Design review of a minibinder against an integrase SAM-like N-terminal domain

The target was a bacterial protein containing an integrase SAM-like N-terminal domain. Its site comprised a helical surface and the loop segments beside it, and the binder was a 94-residue minibinder. All structures and binding outcomes described here came from a predictive model, and none was measured.

Target sequence: MNEQKQLSEVIDLWKIDKKQYVKKSSFSAYTLLIENHLLPNFGNKIAIEEADVQNFVFQKLETGLSHKTIKDILIVLKMILKFGAKNKWLQYTPFDIQFPTEREKHTIEVLTKSDQKK

Starting binder sequence: DDDDDDDDDYRKNLRLYRRLHQMWQQVTEELQQLIAEKVGGDEEKLKKARKIFRRAYRKFKKEARKNIKKGGDISGIKKLFKKLRKKIKKLINQ

Structure prediction before any mutation:
């Protein structure tokens, strides 16, 4: 790592670059997620590890944010981290983030009832 | 379909995940301080330590998911922490 920057510094540079390539409404949405979620939690960090992002996700889920909103926040974070890594300002390793169980309750009962039709 | 029952189970699982991640943070902060004191500037040991922590975290995620499904049995996680401590102490003493 040749030059280290805090995430807030990488975000500033990312905004300048990204603004050229996206619709104004998309850029405004990214900025809102950055200001409300990424800067308060990661702005002063020079290293962002998967375990820290996982903890952030659990904290936001407990405040009532939806999976979709949190996944959108993570998409923006990933774009910023990839940008920072491409410019050698920080290191980025892809994250595998766990979300608590939301799917498993409805798997079995449907198969039993559909067999009755035949 | 009413999501209220799923939301209650979800919040209970979330609290369990957070508790388990707090245990991970406490153990790894303790070990990282020990590495900083004992390993100093040995870059090869520092690289090996980072790999050990990343591999352990992947296993920790799997154990945490099993623990949530089994209603809070942390025995697998305690074994993982014991193995992690042993690996780090072995690395330090090389």
């Amino acid at each position: 790592m040749n030059e280290q920057k805090q995430l807030s510094e990488v975000i500033d540079l990312w905004k300048i670059d990204k603004k050229q390539y996206v619709k104004k409404s998309s850029f405004s949405a990214y900025t809102l997620l950055i200001e409300n979620h990424l800067l308060p939690n990661f702005g002063n960090k020079i290293a962002i590890e998967e375990a820290d992002v996982q903890n952030f996700v659990f904290q936001k889920l407990e405040t009532g944010l939806s999976h979709k909103t949190i996944k959108d926040i993570l998409i923006v974070l990933k774009m910023i981290l990839k940008f920072g890594a491409k410019n050698k300002w920080l290191q980025y390793t892809p994250f595998d983030i766990q979300f608590p169980t939301e799917r498993e309750k409805h798997t079995i009962e449907v198969l039993t009832k559909s067999d009755q039709k035949k | 379909d009413d999501d209220d029952d799923d939301d209650d189970d979800y919040r209970k699982n979330l609290r369990l995940y957070r508790r388990l991640h707090q245990m991970w943070q406490q153990v790894t902060e303790e070990l990282q301080q020990l590495i900083a004191e004992k390993v100093g500037g040995d870059e090869e040991k520092l690289k090996k330590a980072r790999k050990i922590f990343r591999r352990a975290y992947r296993k920790f995620k799997k154990e945490a998911r099993k623990n949530i499904k089994k209603g809070g049995d942390i025995s697998g996680i305690k074994k993982l922490f014991k193995k992690l401590r042993k690996k780090i102490k072995k690395l330090i003493n090389q």

On the target, the helical part of the site ran from Glu50 to His67 and included Phe58, Leu61 and Glu62. The loops contributed Glu49 and a stretch that included Asp96, Gln98 and Pro100. The starting binder presented Tyr10, Leu14, Tyr17, Arg18 and His21 from its first helix, and Arg54, Tyr57 and Lys61 from its second. Each mutant was made from the best design at that point, called the parent, and compared with it. Substitutions always refer to the binder.

1. Q25P ranked about level with the parent and was not kept. Gln25, in the first helix, had only grazed the target's Asp52 and Asn55, and proline made no lasting contact. The binder shifted, and its Arg54 lost a salt bridge to the target's Glu49. Neither that bridge nor the glutamine appeared essential in this design.

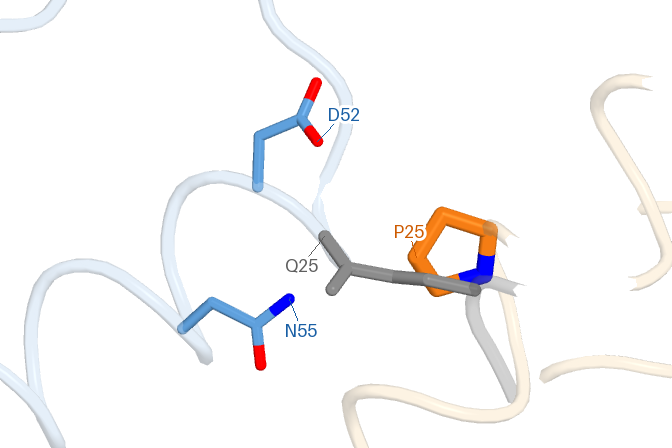
Q25P beside target Asp52 and Asn55, with the old side chain in gray, the new one in orange and target residues in blue. Throughout, dashed lines are the polar contacts of just the one model drawn; the text counts only contacts that most of the models share.

2. D7E with H21Q scored above the parent, and the pair was carried forward. In the first helix, His21 had rested against the target's Gln54 and Phe58. With the binder repositioned, Gln21 kept the Phe58 contact, lay against Asn55 and hydrogen-bonded to the backbone of Ala51. Position 7 had no stable contact before or after. A flexible amide reaching a backbone partner was a plausible source of the gain, but the substitutions were not tested separately.

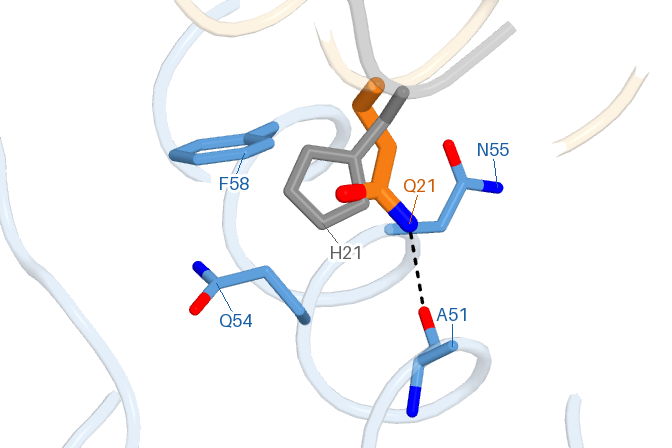
H21Q with target Ala51, Gln54, Asn55 and Phe58.

3. The mutant carrying N13S, Q21F, K62R and R65L ranked far worse. In the first helix, Ser13 lost the hydrogen bond from Asn13 to the backbone of target Thr101. Phe21 lay against target Ala51, Gln54, Asn55 and Phe58 but could not form the glutamine's hydrogen bond. The second-helix substitutions removed faint contacts around target Gln98. As the binder moved, its Gln25 and Tyr57 gained hydrogen bonds, while its Tyr10, Leu14 and Arg18 lost interactions with His67, Phe58 and Glu62, respectively. The new contacts apparently did not make up for the old.

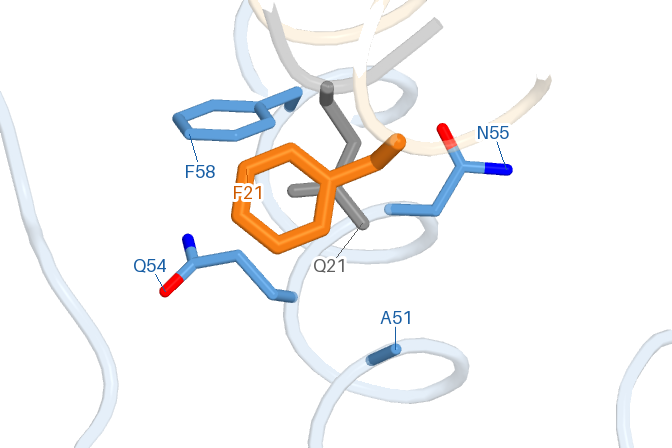
Q21F with target Ala51, Gln54, Asn55 and Phe58.

4. For K61Q, the predicted effect was negative. Lys61, in the second helix, had formed a salt bridge with target Glu50 and a hydrogen bond to the backbone of Asp96, while its own backbone bonded to Gln98. Glutamine kept the Asp96 bond, still lay against Gln98 and found a hydrogen bond to Gln54. However, the salt bridge and the bond to Gln98 were gone, and binder Tyr57 left target Gln54. This acidic patch seemed to prefer a positive charge to a neutral amide.

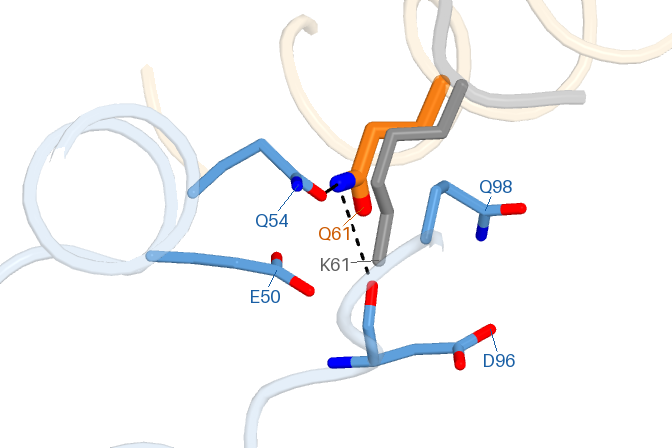
K61Q with target Glu50, Gln54, Asp96 and Gln98.

5. Q25D made the binder far less likely to bind, by the model. The parent's Gln25 only brushed target Asn55, yet the mutant could not be placed with confidence. Since proline had been tolerated here, loss of the glutamine was an unlikely explanation. Repulsion between the new carboxylate and the nearby target Asp52 was possible, although there was no reliable structure to confirm it.

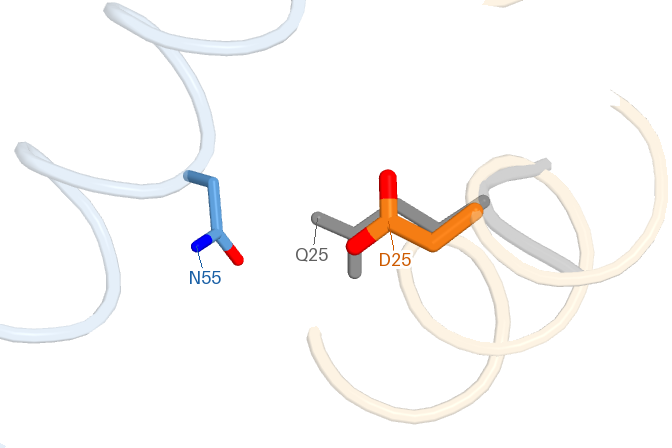
Q25D near target Asn55, with the mutant overlaid on the parent's pose.

6. D9R was predicted to bind more tightly and became the parent. Asp9, early in the first helix, had no regular partner. In a shifted pose, arginine reached the target's Glu102 and Lys105. Replacing a negative charge with a long, positive side chain probably suited the surroundings of Glu102, though the modelled contact was packing rather than a salt bridge.

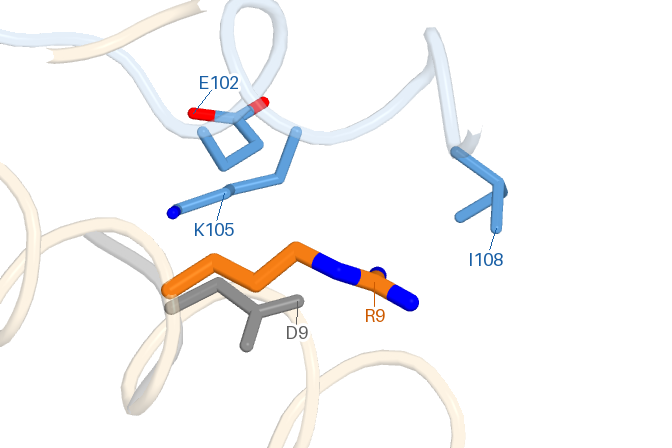
D9R with target Glu102, Lys105 and Ile108, with the old binder overlaid on the new pose.

7. Together, D6P, Y10F and N13E ranked better, and all three first-helix substitutions were kept. Asp6 had sat close to the like-charged target Glu102, whereas proline removed that charge and lightly touched Arg103. Phe10 gave up the tyrosine's hydrogen bond to target His67 and nestled among Leu61, His67, Pro100 and Arg103. Glu13 preserved the bond to the backbone of target Thr101 and added one to its side chain. The binder moved, so that its Glu7 formed a salt bridge with Arg103, its Arg9 left Glu102 and Lys105 for Thr101, and its Gln21 left Asn55. Reduced repulsion, better nonpolar packing and the new polar contacts could all have contributed.

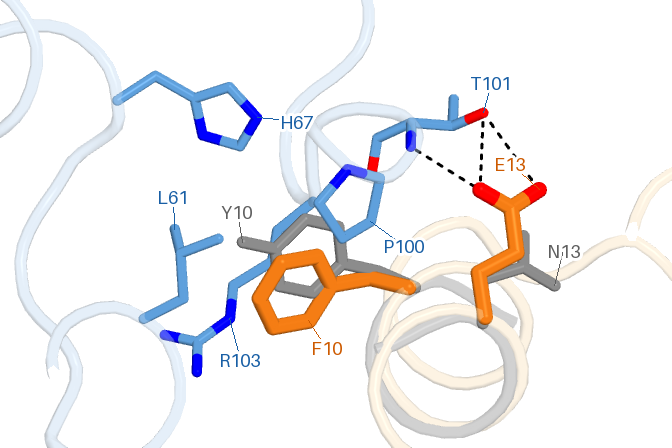
Y10F and N13E with target Leu61, His67, Pro100, Thr101 and Arg103, with the old binder overlaid on the new pose.

8. Combining R9I, Y17L, Q21M and R54K gave a mutant that scored far below the parent. Ile9 still touched target Thr101. Leu17 retained Phe58 and Pro100 but lacked the tyrosine's contact with Gln98. Met21 lay against Ala51, Gln54 and Phe58 without the backbone hydrogen bond, and Lys54 did not hold the salt bridge to Glu49. Binder Lys61 also lost its hydrogen bonds to Asp96 and Gln98, and binder Arg18 left Gln59. Polar anchoring had thinned on both helices, but no single substitution could be blamed.

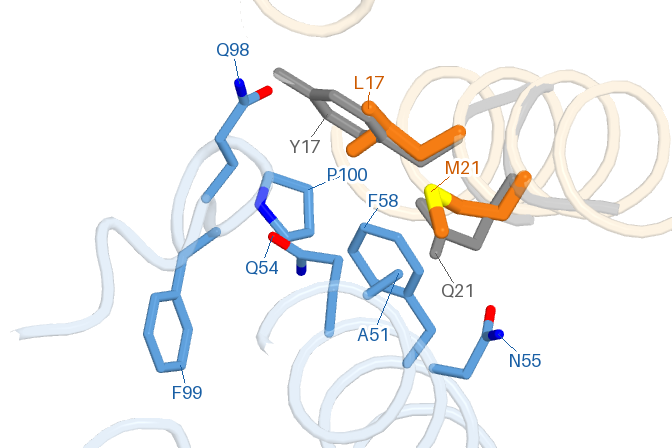
Q21M and Y17L with target Ala51, Gln54, Asn55, Phe58, Gln98, Phe99 and Pro100.

9. With Q25R, Y57I and K61E, binding was predicted to be much weaker, and no reliable pose emerged. In the parent, Gln25 was peripheral, Tyr57 lay on target Glu50 and Ala51, and Lys61 formed salt bridges to Glu50 and Asp96. A glutamate facing those carboxylates would be expected to repel them, consistent with the earlier result for K61Q. The other substitutions may also have mattered.

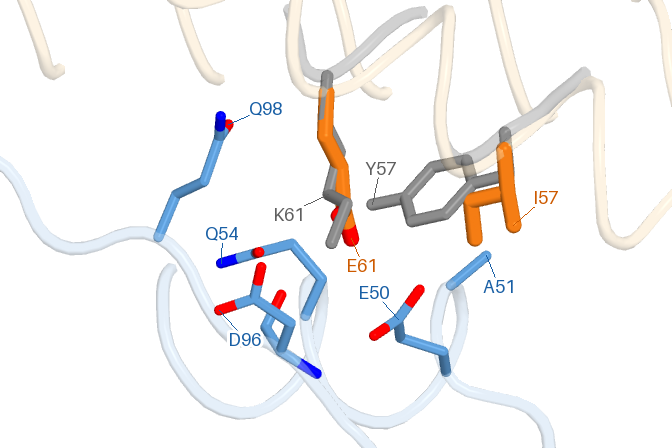
K61E and Y57I with target Glu50, Ala51, Gln54, Asp96 and Gln98, with the mutant overlaid on the parent's pose.

10. D1Q, L14F and R18H had a strongly negative predicted effect. Position 1, at the binder's tip, stayed clear of the target. Phe14 met the same target residues as leucine had: Phe58, Leu61, Glu62 and Pro100. The shorter, largely neutral His18 replaced the salt bridge to Glu62 with a hydrogen bond and no longer reached Gln59. The binder shifted, gaining contacts at its Trp24 and Gln25 while losing those of Arg9 with Thr101, Glu13 with the Thr101 backbone and Tyr17 with Pro100. Extra bulk at 14, the lost charge at 18, or both may have unseated the helix.

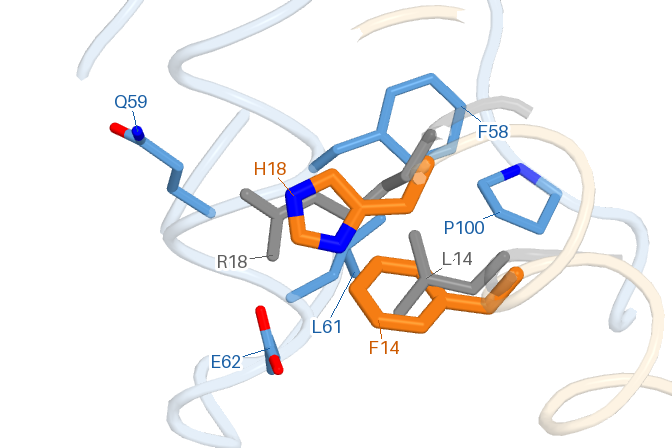
L14F and R18H with target Phe58, Gln59, Leu61, Glu62 and Pro100.

11. The combination of D1Q, E13M, Q21V and R54H ranked far below the parent. The model found no convincing placement, so only the old contacts could be interpreted. Asp1 had none, but Glu13 had hydrogen-bonded to target Thr101, Gln21 to the Ala51 backbone, and Arg54 had paired with Glu49. Methionine and valine side chains could not supply those bonds, and histidine was a poor substitute for arginine's reach and charge.

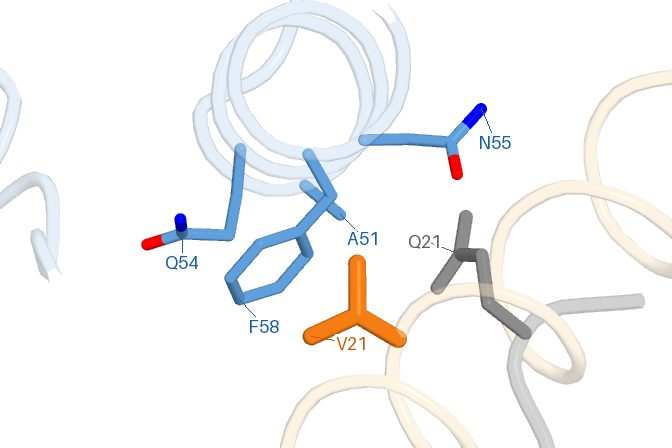
Q21V with target Ala51, Gln54, Asn55 and Phe58.

12. F10L alone was far less likely to bind, by the model, and yielded no trustworthy pose. Phe10 had occupied the space among target Leu61, His67, Pro100 and Arg103. Leucine was also hydrophobic, but smaller and without a flat ring. Because both tyrosine and phenylalanine had supported a pose, this pocket appeared to need an aromatic side chain.

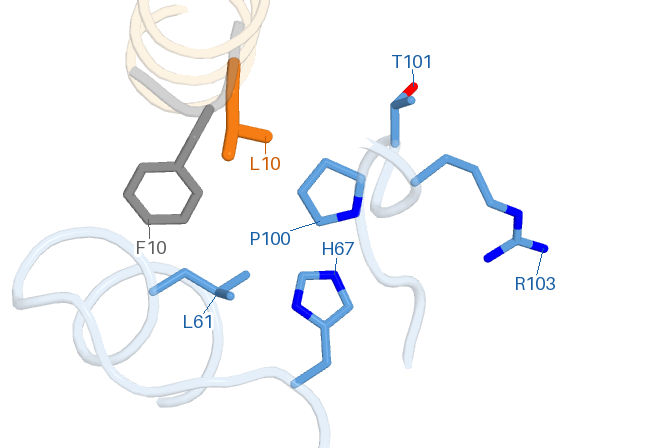
F10L with target Leu61, His67, Pro100, Thr101 and Arg103.

13. W24H with I74L left the ranking essentially unchanged, and the parent was retained. Trp24, in the first helix, had just skimmed target Ala51, and histidine made no persistent contact. Loop position 74 did not engage the target in either form. The large ring at 24 seemed to add little.

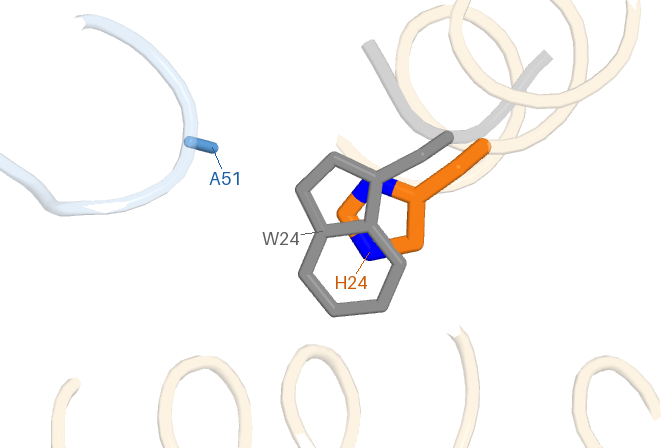
W24H near target Ala51.

14. The D4L, P6E and Q21V mutant scored far below the parent and had no dependable pose. Asp4, in the opening loop, had been free of the target, and Pro6 had lightly touched Arg103. Glu6 restored a negative charge where aspartate had once sat near target Glu102, while Val21 could not offer the side-chain hydrogen bond to Ala51. Either could have hurt. Valine at 21 had now appeared in two poorly ranked mutants, but never alone.

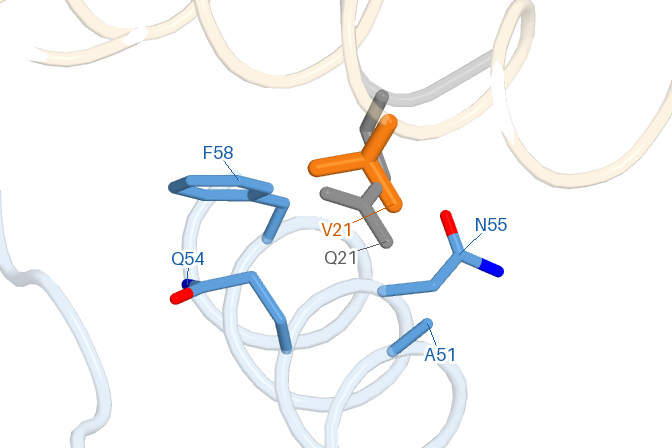
Q21V with target Ala51, Gln54, Asn55 and Phe58.

15. The predicted effect of K12R, A36E, R65K and G72A was positive, and this mutant became the parent. Positions 12 and 36 in the first helix and 72 in a loop had no stable target contact before or after. Lys65, in the second helix, grazed target Gln98 just as arginine had. These contacts did not explain the gain, which may have arisen within the binder's own fold.

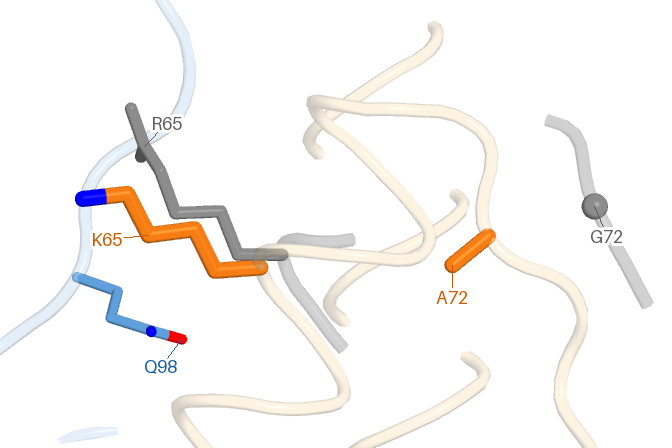
R65K and G72A, with target Gln98 drawn.

16. L14I was predicted to bind much more weakly. Isoleucine kept the contacts with target Leu61, Glu62 and Pro100 but lost Phe58. Binder Tyr17 also came away from Pro100, and binder Lys61 stopped packing against Glu50. The two isomers have essentially the same size, so shape was the likely cause: isoleucine branches next to the backbone, whereas leucine carries its bulk farther out.

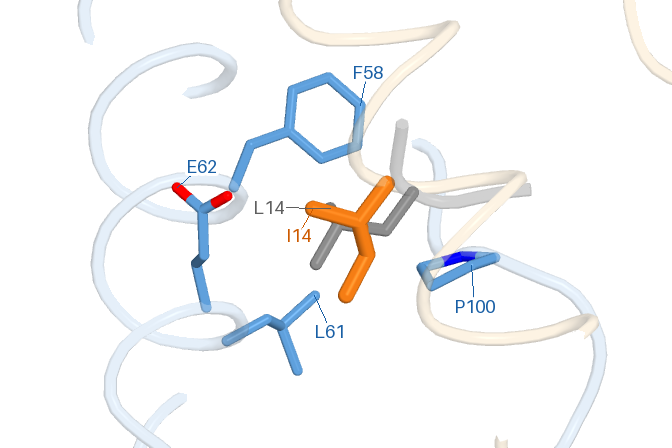
L14I with target Phe58, Leu61, Glu62 and Pro100.

The best design overall was mutant 15, which ranked far better than the start and had a confidently predicted interface. It carried D6P, D7E, D9R, Y10F, K12R, N13E, H21Q, A36E, R65K and G72A.

Final binder sequence: DDDDDPEDRFRRELRLYRRLQQMWQQVTEELQQLIEEKVGGDEEKLKKARKIFRRAYRKFKKEAKKNIKKGADISGIKKLFKKLRKKIKKLINQ

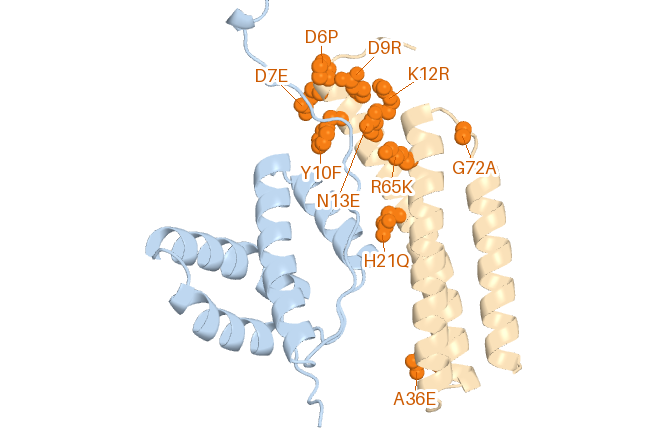
The final complex, with the target in pale blue, the binder in pale orange and side chains that differ from the start as orange spheres.

The predictions favored a closely fitted nonpolar core on the binder's first helix. Position 10 called for an aromatic ring among target Leu61, His67, Pro100 and Arg103, and position 14 for leucine against Phe58, Leu61 and Pro100. Tyr17 completed this core over Phe58, Gln98 and Pro100, though it was never tested alone.

Around the core, the model favored positive charge facing the target's acidic residues. Single substitutions supported lysine at binder position 61, opposite Glu50 and Asp96, and arginine over aspartate at 9. Evidence was less direct for Arg18 opposite Glu62 and Arg54 opposite Glu49. The best design also paired Glu7 with target Arg103, rested Tyr57 on Glu50, Ala51 and Gln54, and made hydrogen bonds from Glu13 and Lys69 to Thr101 and from Gln21 to the Ala51 backbone.

The predictions most clearly argued against leucine at binder position 10, isoleucine at 14, aspartate at 25 and loss of the positive charge at 61. With less certainty, because other substitutions came along, they also argued against an acid at 6, phenylalanine at 14 and nonpolar side chains in place of the hydrogen-bonding residues at 13 and 21.